# Side-chain preferences at a nanobody interface with ArsD

The nanobody covers a surface of helices and adjoining loops on ArsD, the arsenite efflux transporter metallochaperone from Eubacteriales. This surface mixes nonpolar side chains with polar groups.

Target sequence: MKIEIFEPTMCCSTGICGPSVDEKLVKISEDIEILKDEFKGLTIERYQPQTHAMKFMSNMDVGKLVRENGQQILPITVLDGKVIKSGAYPSLEELKSNLRGE

Starting nanobody: EVQVVESGGGLVQPGGSLRLSCAASGFTESFENYNIAWYRQAPGNQHERVAIIYVLGIYNYRDSVKGRFTISRDNAKNTGYLQMNSLKSEDTAVYYCATTLSEEGPPSRVPVYWGQGTQVTVSS

Backbone model:
């Protein structure tokens, strides 16, 4: 199983711009660690436009969503090629539910 | 070889508007695969990135221009644009267009193609 998270660009090279933004990024990072422990063989990858341009260009569903809705539709989460959430990071419960096939 | 030519600079009053264009030619790849950035440099200062537009039209701005400047691209015309509204005297600078091929992984070592610059002067 593979989760791909297509993230927005960050306003600085570290991807951290102001104190409130850090907490959402900390939360998703912590949730990823929990998922890796619970779901053996799970691959999770995070892509940003400035470093993973070809991932964005090669995913037709992500490309369509961004073209039609604008970049505020990021982040977009894809599980095994299927978009499962857009506009926000999924919660830990949403991720677990999708990984269990619910 | 990629060549970059800026145009659209000039003299305007505070609160005025200008639209800068960045015409590129000589690509080895499709223009949509290039990042387009606008930089500016005022006398005695270091250059600073004002805006960048990536693949799929994903963009970012320097905080001081958010809400006033709009970066865009027309891939069919191999051209990038910077619409500058509500101009302030602090925006006075030479504006440069920079293009580079989008790459995967760590900061790219591919060439950055710069234009000659276009002067923007905001004064009453």
């Amino acid at each position: 199983m593979k989760i791909e998270i297509f993230e927005p660009t960050m306003c600085c090279s570290t991807g951290i711009c102001g104190p409130s933004v850090d907490e959402k990024l900390v939360k998703i990072s912590e949730d990823i660690e929990i998922l890796k422990d619970e779901f053996k063989g799970l691959t999770i990858e995070r892509y940003q436009p400035q470093t993973h341009a070809m991932k964005f260009m090669s995913n037709m569903d992500v490309g369509k969503l961004v073209r039609e809705n604008g970049q505020q539709i990021l982040p977009i989460t894809v599980l095994d090629g299927k978009v499962i959430k857009s506009g926000a990071y999924p919660s830990l419960e949403e991720l677990k539910s999708n990984l269990r096939g619910e | 070889e990629v060549q970059v030519v800026e145009s659209g600079g000039g003299l305007v009053q505070p609160g005025g508007s200008l639209r800068l264009s960045c015409a590129a030619s000589g690509f080895t790849e499709s223009f949509e695969n290039y990042n387009i950035a606008w930089y500016r440099q005022a006398p005695g200062n270091q250059h600073e990135r004002v805006a960048i537009i990536y693949v799929l039209g994903i963009y970012n701005y320097r905080d001081s221009v958010k809400g006033r400047f709009t970066i865009s691209r027309d891939n069919a015309k191999n051209t990038g644009y910077l619409q500058m509204n509500s101009l302030k005297s602090e925006d006075t600078a030479v504006y440069y267009c920079a293009t580079t091929l989008s790459e995967e992984g760590p900061p790219s070592r591919v060439p950055v193609y710069w234009g000659q610059g276009t002067q923007v002067t905001v004064s009453s």

All structures are model-generated, and the effects on binding are predicted from them rather than measured. Residues are numbered sequentially along each chain, not by an antibody scheme. Each trial makes one nanobody mutation in the best design so far and is compared with that design.

## 1. Tyr59 to Gln

Tyr59 in CDR2 rests against target Gln71 and hydrogen-bonds to it through the backbone. With glutamine, the design ranks far worse. No reliable pose emerges, so the cause cannot be read from the contacts.

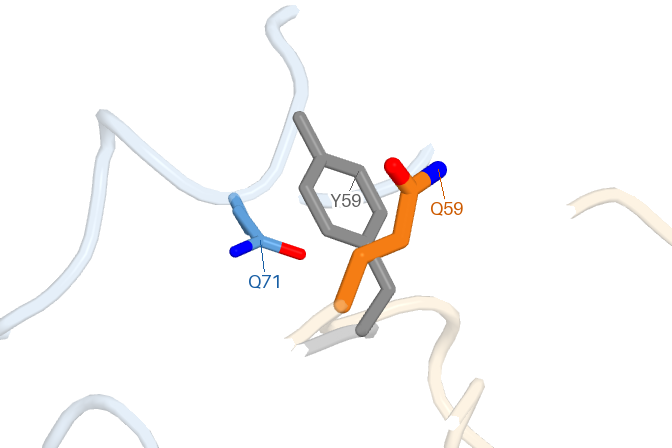
Tyr59 to Gln near target Gln71, overlaid on the earlier pose, with the old side chain gray, the new one orange and the target blue. Throughout, dashed lines are the polar contacts of just the one model drawn; the text counts only contacts that most of the models share.

## 2. Asn33 to Phe

Asn33 in CDR1 only grazes target Met57. Phenylalanine makes predicted binding much stronger and is carried forward. The ring lies against target Met54 and Met57, while binder Ile58 gains contact with target Leu74. Covering the nonpolar methionines probably explains the gain.

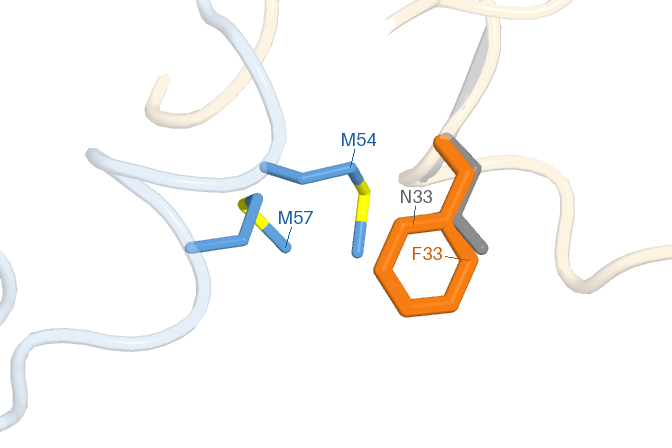
Asn33 to Phe beside target Met54 and Met57.

## 3. Asn60 to Met

Asn60 in CDR2 hydrogen-bonds to target Thr9. The methionine variant ranks about the same, so asparagine stays. Packing against Thr9 replaces the bond, perhaps compensating for it, and binder Ile58 loses target Leu74.

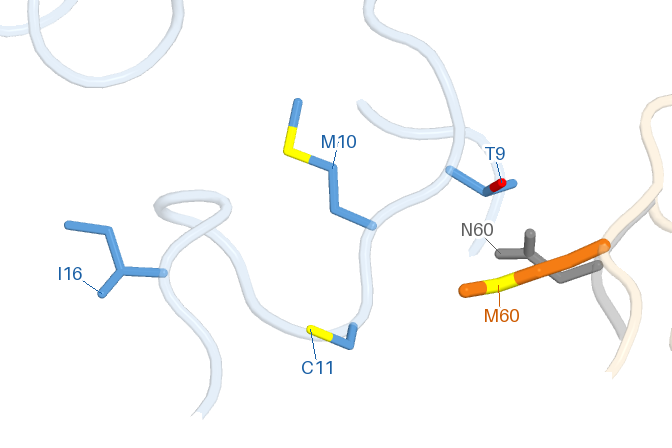
Asn60 to Met with target Thr9, Met10, Cys11 and Ile16.

## 4. Glu103 to Gln

Glu103 in CDR3 makes marginal contact with target Thr51. Glutamine leaves predicted binding essentially unchanged and is not kept. It merely brushes target Thr51, His52 and Ala53, suggesting that charge matters little here.

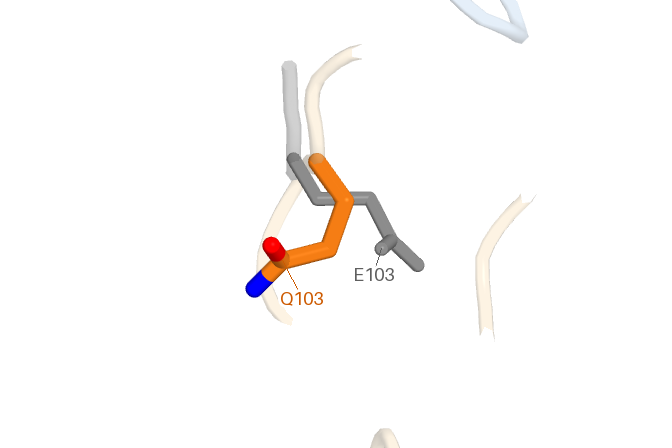
Glu103 to Gln, with no target residue close enough to draw.

## 5. Tyr54 to Ala

Tyr54 in CDR2 lies against target loop residues Thr9, Pro49 and Gln50. With alanine, the modelled interface improves, and the mutation is retained.

Alanine still touches Pro49 and Gln50, and the pose shifts. Binder Asn35 and Ile52 now reach target Gln50, with Asn35 bonding to its backbone, although some contacts with target Met54, Met57 and Gly63 disappear. Removing the ring may let the nanobody settle better against this loop.

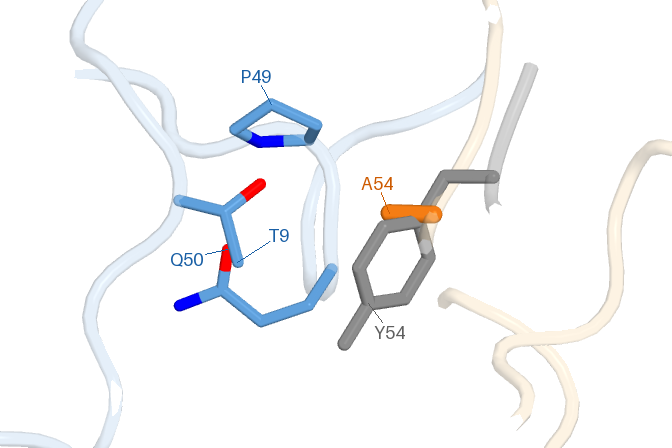
Tyr54 to Ala beside target Thr9, Pro49 and Gln50.

## 6. Leu56 to Gln

Leu56 in CDR2 contacts the target's helical residues Phe56, Met57 and Val66. The modelled interaction gets weaker with glutamine. It hydrogen-bonds to the backbone of target Phe56 but packs only against Met57, and the new bond apparently cannot repay the lost hydrophobic contact.

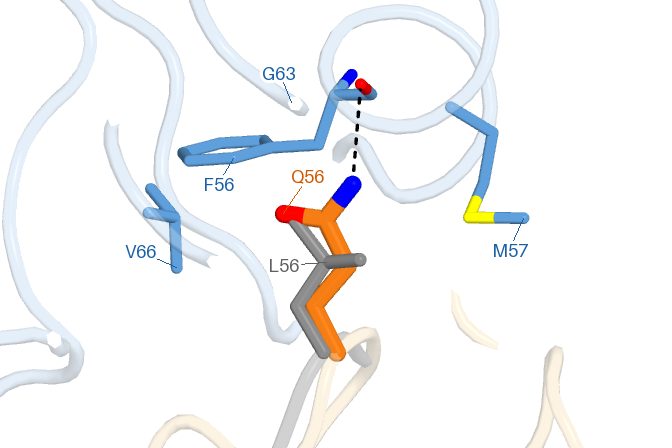
Leu56 to Gln among target Phe56, Met57, Gly63 and Val66.

## 7. Tyr59 to Ile

Tyr59 still packs against target Gln71 and bonds to it through the backbone. The isoleucine variant is predicted to bind far more weakly. Its backbone bonds to target Thr9 and Gln71, but the Gln71 packing disappears. Binder Ile52 and Asn60 also lose their packing against target Gln50 and Thr9, respectively. Isoleucine may offer Gln71 no useful side-chain partner.

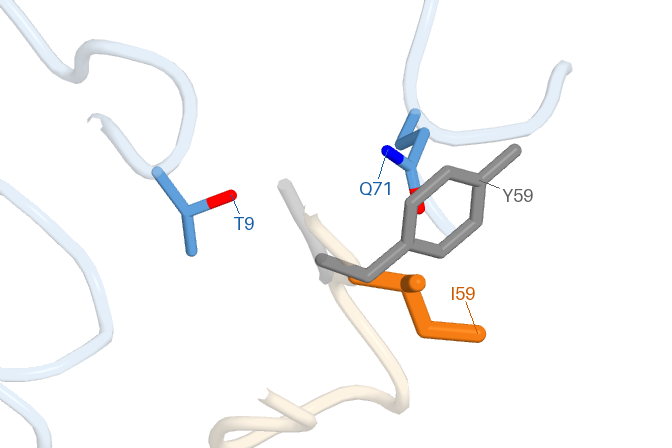
Tyr59 to Ile near target Thr9 and Gln71.

## 8. Tyr59 to Thr

Threonine next replaces the same tyrosine beside target Gln71. Predicted binding is about the same, and tyrosine stays. Threonine keeps the backbone bond and adds a side-chain hydrogen bond to Gln71, while binder Ile52 loses target Gln50. The added bond may substitute for ring packing, although the glutamine result suggests that polarity alone is insufficient.

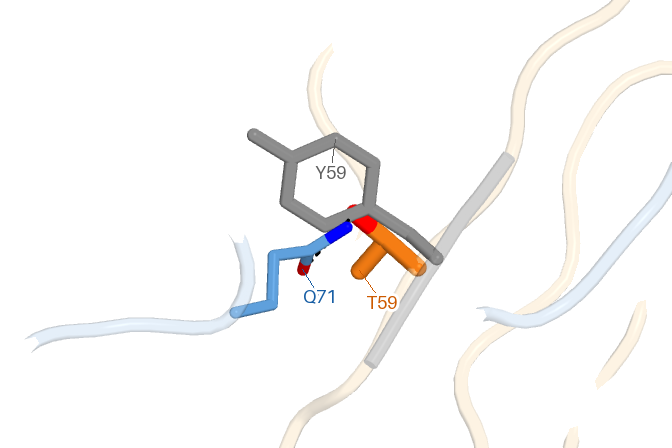
Tyr59 to Thr beside target Gln71.

## 9. Ala54 to Asn

Ala54 sits against target Pro49 and Gln50. Asparagine ranks far worse, and the nanobody cannot be placed with confidence. An amide may be hard to accommodate here, but there are no dependable contacts to test that idea.

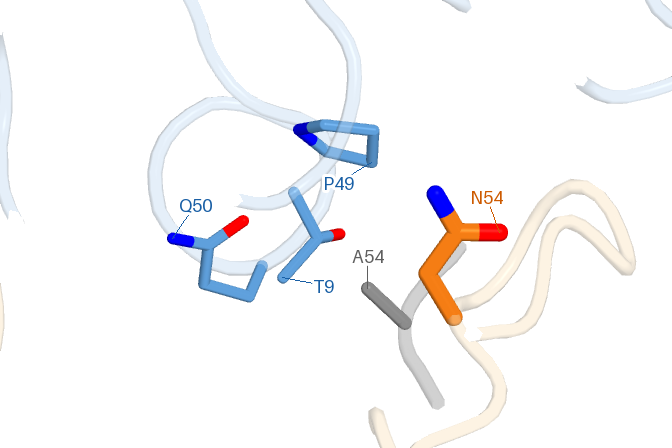
Ala54 to Asn with target Thr9, Pro49 and Gln50.

## 10. Asn35 to Ile

Asn35 in CDR1 touches target Gln50 and hydrogen-bonds to its backbone. With isoleucine, the modelled interface deteriorates. Packing persists but the bond is lost, as is the one from binder Ser102 to the backbone of target His52. This position seems to need a polar group.

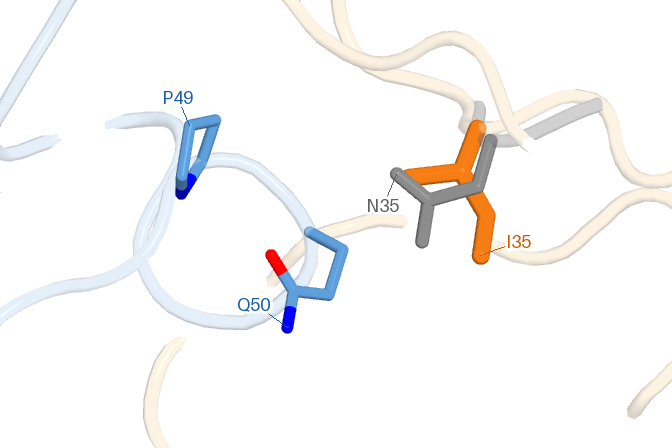
Asn35 to Ile near target Pro49 and Gln50.

## 11. Ile58 to Val

Ile58 in CDR2 nestles among target Pro49, Phe56, Val66, Gln71 and Leu74. Valine ranks about equally and is not adopted. The shorter side chain no longer reaches Phe56 or Val66. Elsewhere, binder Ile52 and Asn60 lose packing, while binder Phe33 gains target Ala53. The pocket appears to tolerate slight underfilling.

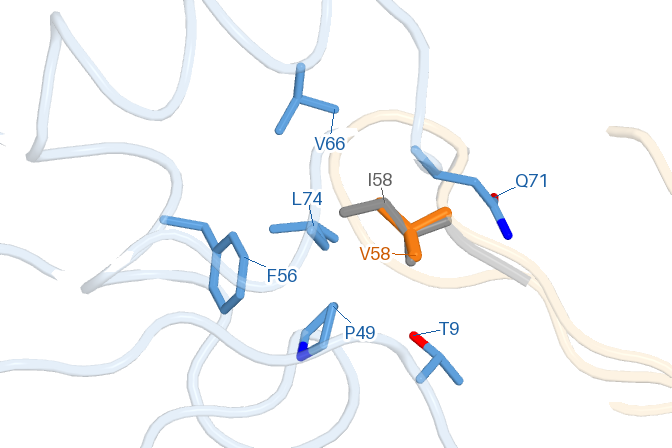
Ile58 to Val among target Pro49, Phe56, Val66, Gln71 and Leu74.

## 12. Ser102 to Leu

Ser102 in CDR3 hydrogen-bonds along the target backbone from Pro49 to Ala53 and touches Ala53. Predicted binding is weaker with leucine. It packs against target Gln50 and Thr51 without those bonds, and binder Glu104 loses its backbone bond to Thr51. A small hydroxyl group probably suits this loop better than nonpolar bulk.

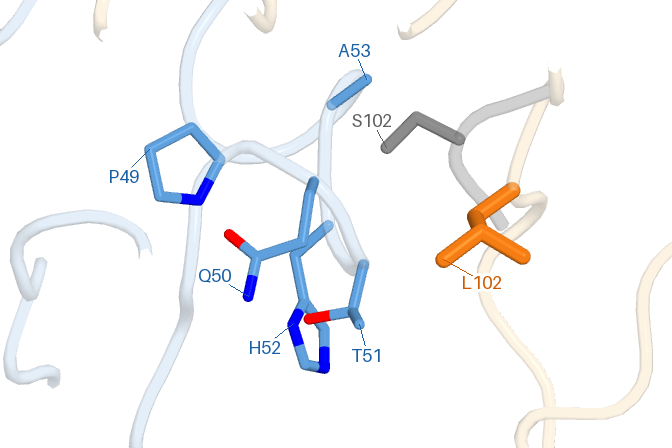
Ser102 to Leu beside target Pro49 through Ala53.

## 13. Ile58 to Tyr

Ile58 occupies the pocket formed by target Pro49, Phe56, Val66, Gln71 and Leu74. The modelled interface deteriorates sharply with tyrosine. The ring touches the same residues, but binder Phe33, Val55 and Leu56 lose target Met54, Phe56 and Val66, respectively. Its bulk may push these neighbours away from the surface.

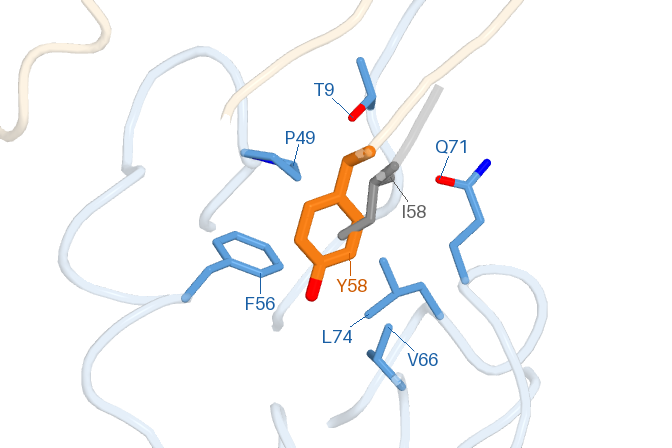
Ile58 to Tyr among target Pro49, Phe56, Val66, Gln71 and Leu74.

## 14. Leu56 to Ile

Leu56 rests on target Phe56, Met57 and Val66. Its isomer isoleucine ranks far worse. It loses Met57, which binder Glu32 now touches, and binder Ile52 and Asn60 also lose packing. Branching near the backbone may disturb the fit, which could explain why even polar glutamine costs less.

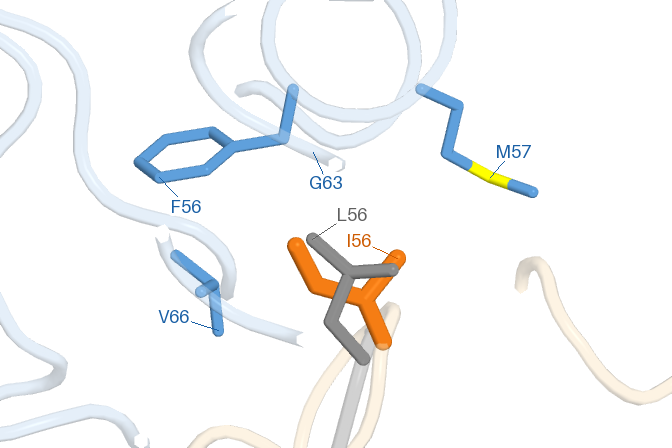
Leu56 to Ile with target Phe56, Met57, Gly63 and Val66.

## 15. Glu103 to Leu

Glu103 now only skims target Gln50 and Thr51. The leucine variant is predicted to bind more tightly and becomes the best design so far. Leu103 packs against target Met54 and forms backbone-to-backbone bonds with target Ala53 and Met54. Binder Glu104 regains Met54, while binder Ser102 trades several loop bonds for packing against target Thr51 and a backbone pairing with Ala53. Since glutamine changes little in the earlier design, nonpolar contact and a reseated CDR3 are likelier causes than charge removal.

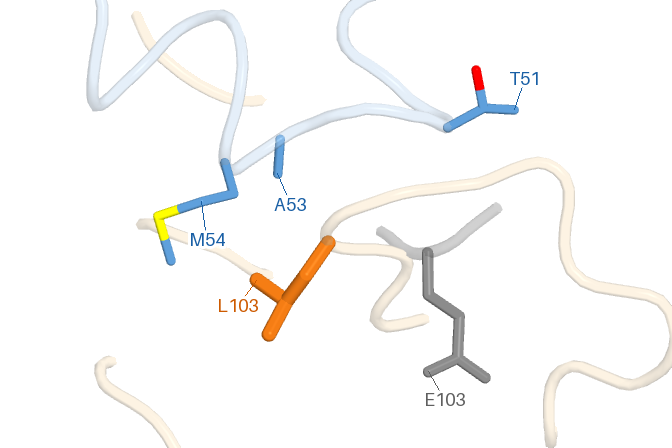
Glu103 to Leu near target Thr51, Ala53 and Met54.

## 16. Phe33 to Met

Phe33 at this stage contacts target Met57. With methionine, the modelled interaction holds roughly steady, so phenylalanine remains. Methionine reaches target Ala53, Met54 and Met57, while binder Arg49 and Asn60 lose packing against target Cys11. Hydrophobicity seems more important here than aromaticity.

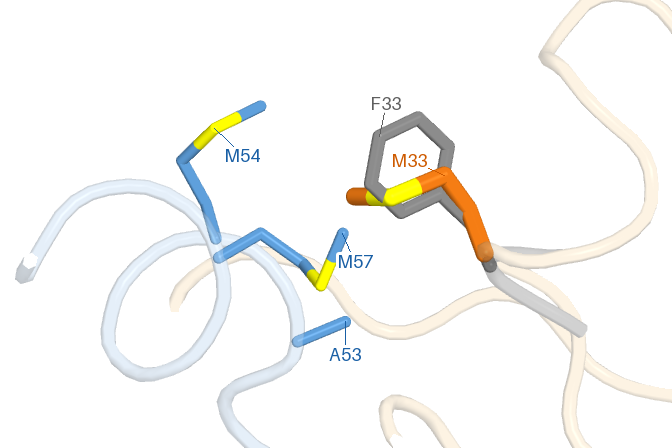
Phe33 to Met beside target Ala53, Met54 and Met57.

## 17. Ala54 to His

Ala54 still touches target Pro49 and Gln50. Histidine makes predicted binding much weaker. It keeps those contacts and adds packing and a hydrogen bond to target Thr9. However, binder Asn60 loses its bond to Thr9, and binder Arg49 and Ile52 lose packing against target Cys11 and Gln50, respectively. Histidine may disrupt the seating that alanine permits, though size alone cannot explain this, because the larger tyrosine appears less costly.

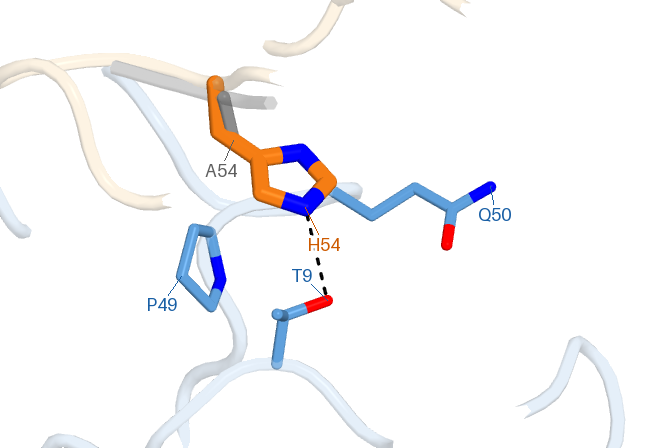
Ala54 to His with target Thr9, Pro49 and Gln50.

## The final design and what the target favors

The best design overall combines Asn33 to Phe, Tyr54 to Ala and Glu103 to Leu. It ranks far better than the start, and its interface is predicted with confidence.

Final nanobody: EVQVVESGGGLVQPGGSLRLSCAASGFTESFEFYNIAWYRQAPGNQHERVAIIAVLGIYNYRDSVKGRFTISRDNAKNTGYLQMNSLKSEDTAVYYCATTLSLEGPPSRVPVYWGQGTQVTVSS

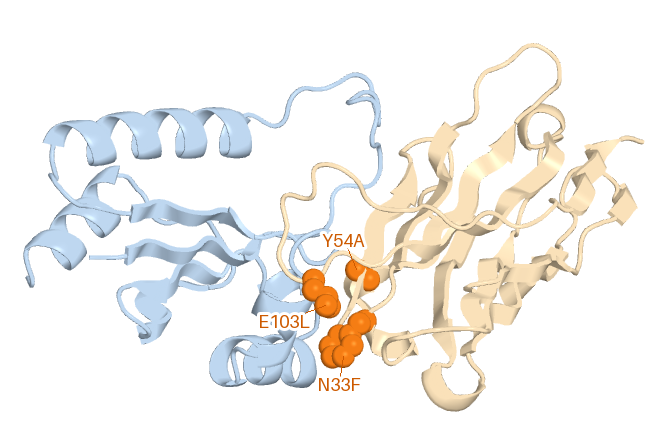
The final complex, with the target pale blue, the nanobody pale orange and side chains that differ from the start as orange spheres.

Over the target's helices, the predictions favor nonpolar binder residues: phenylalanine or methionine at 33, leucine at 56 and 103, and isoleucine or valine at 58. Binder Val55 shares this patch but is untested. Along the target loop around Gln50, they favor alanine at binder position 54, with Asn35 and Ser102 supplying hydrogen bonds to the target backbone. At binder position 59, tyrosine or threonine suits target Gln71.

The predictions disfavor nonpolar replacements for binder Asn35 and Ser102, asparagine or histidine at 54, tyrosine at 58, and glutamine or isoleucine at either 56 or 59. Overall, they favor side chains that match the local shape and chemistry while keeping the surrounding interface well seated.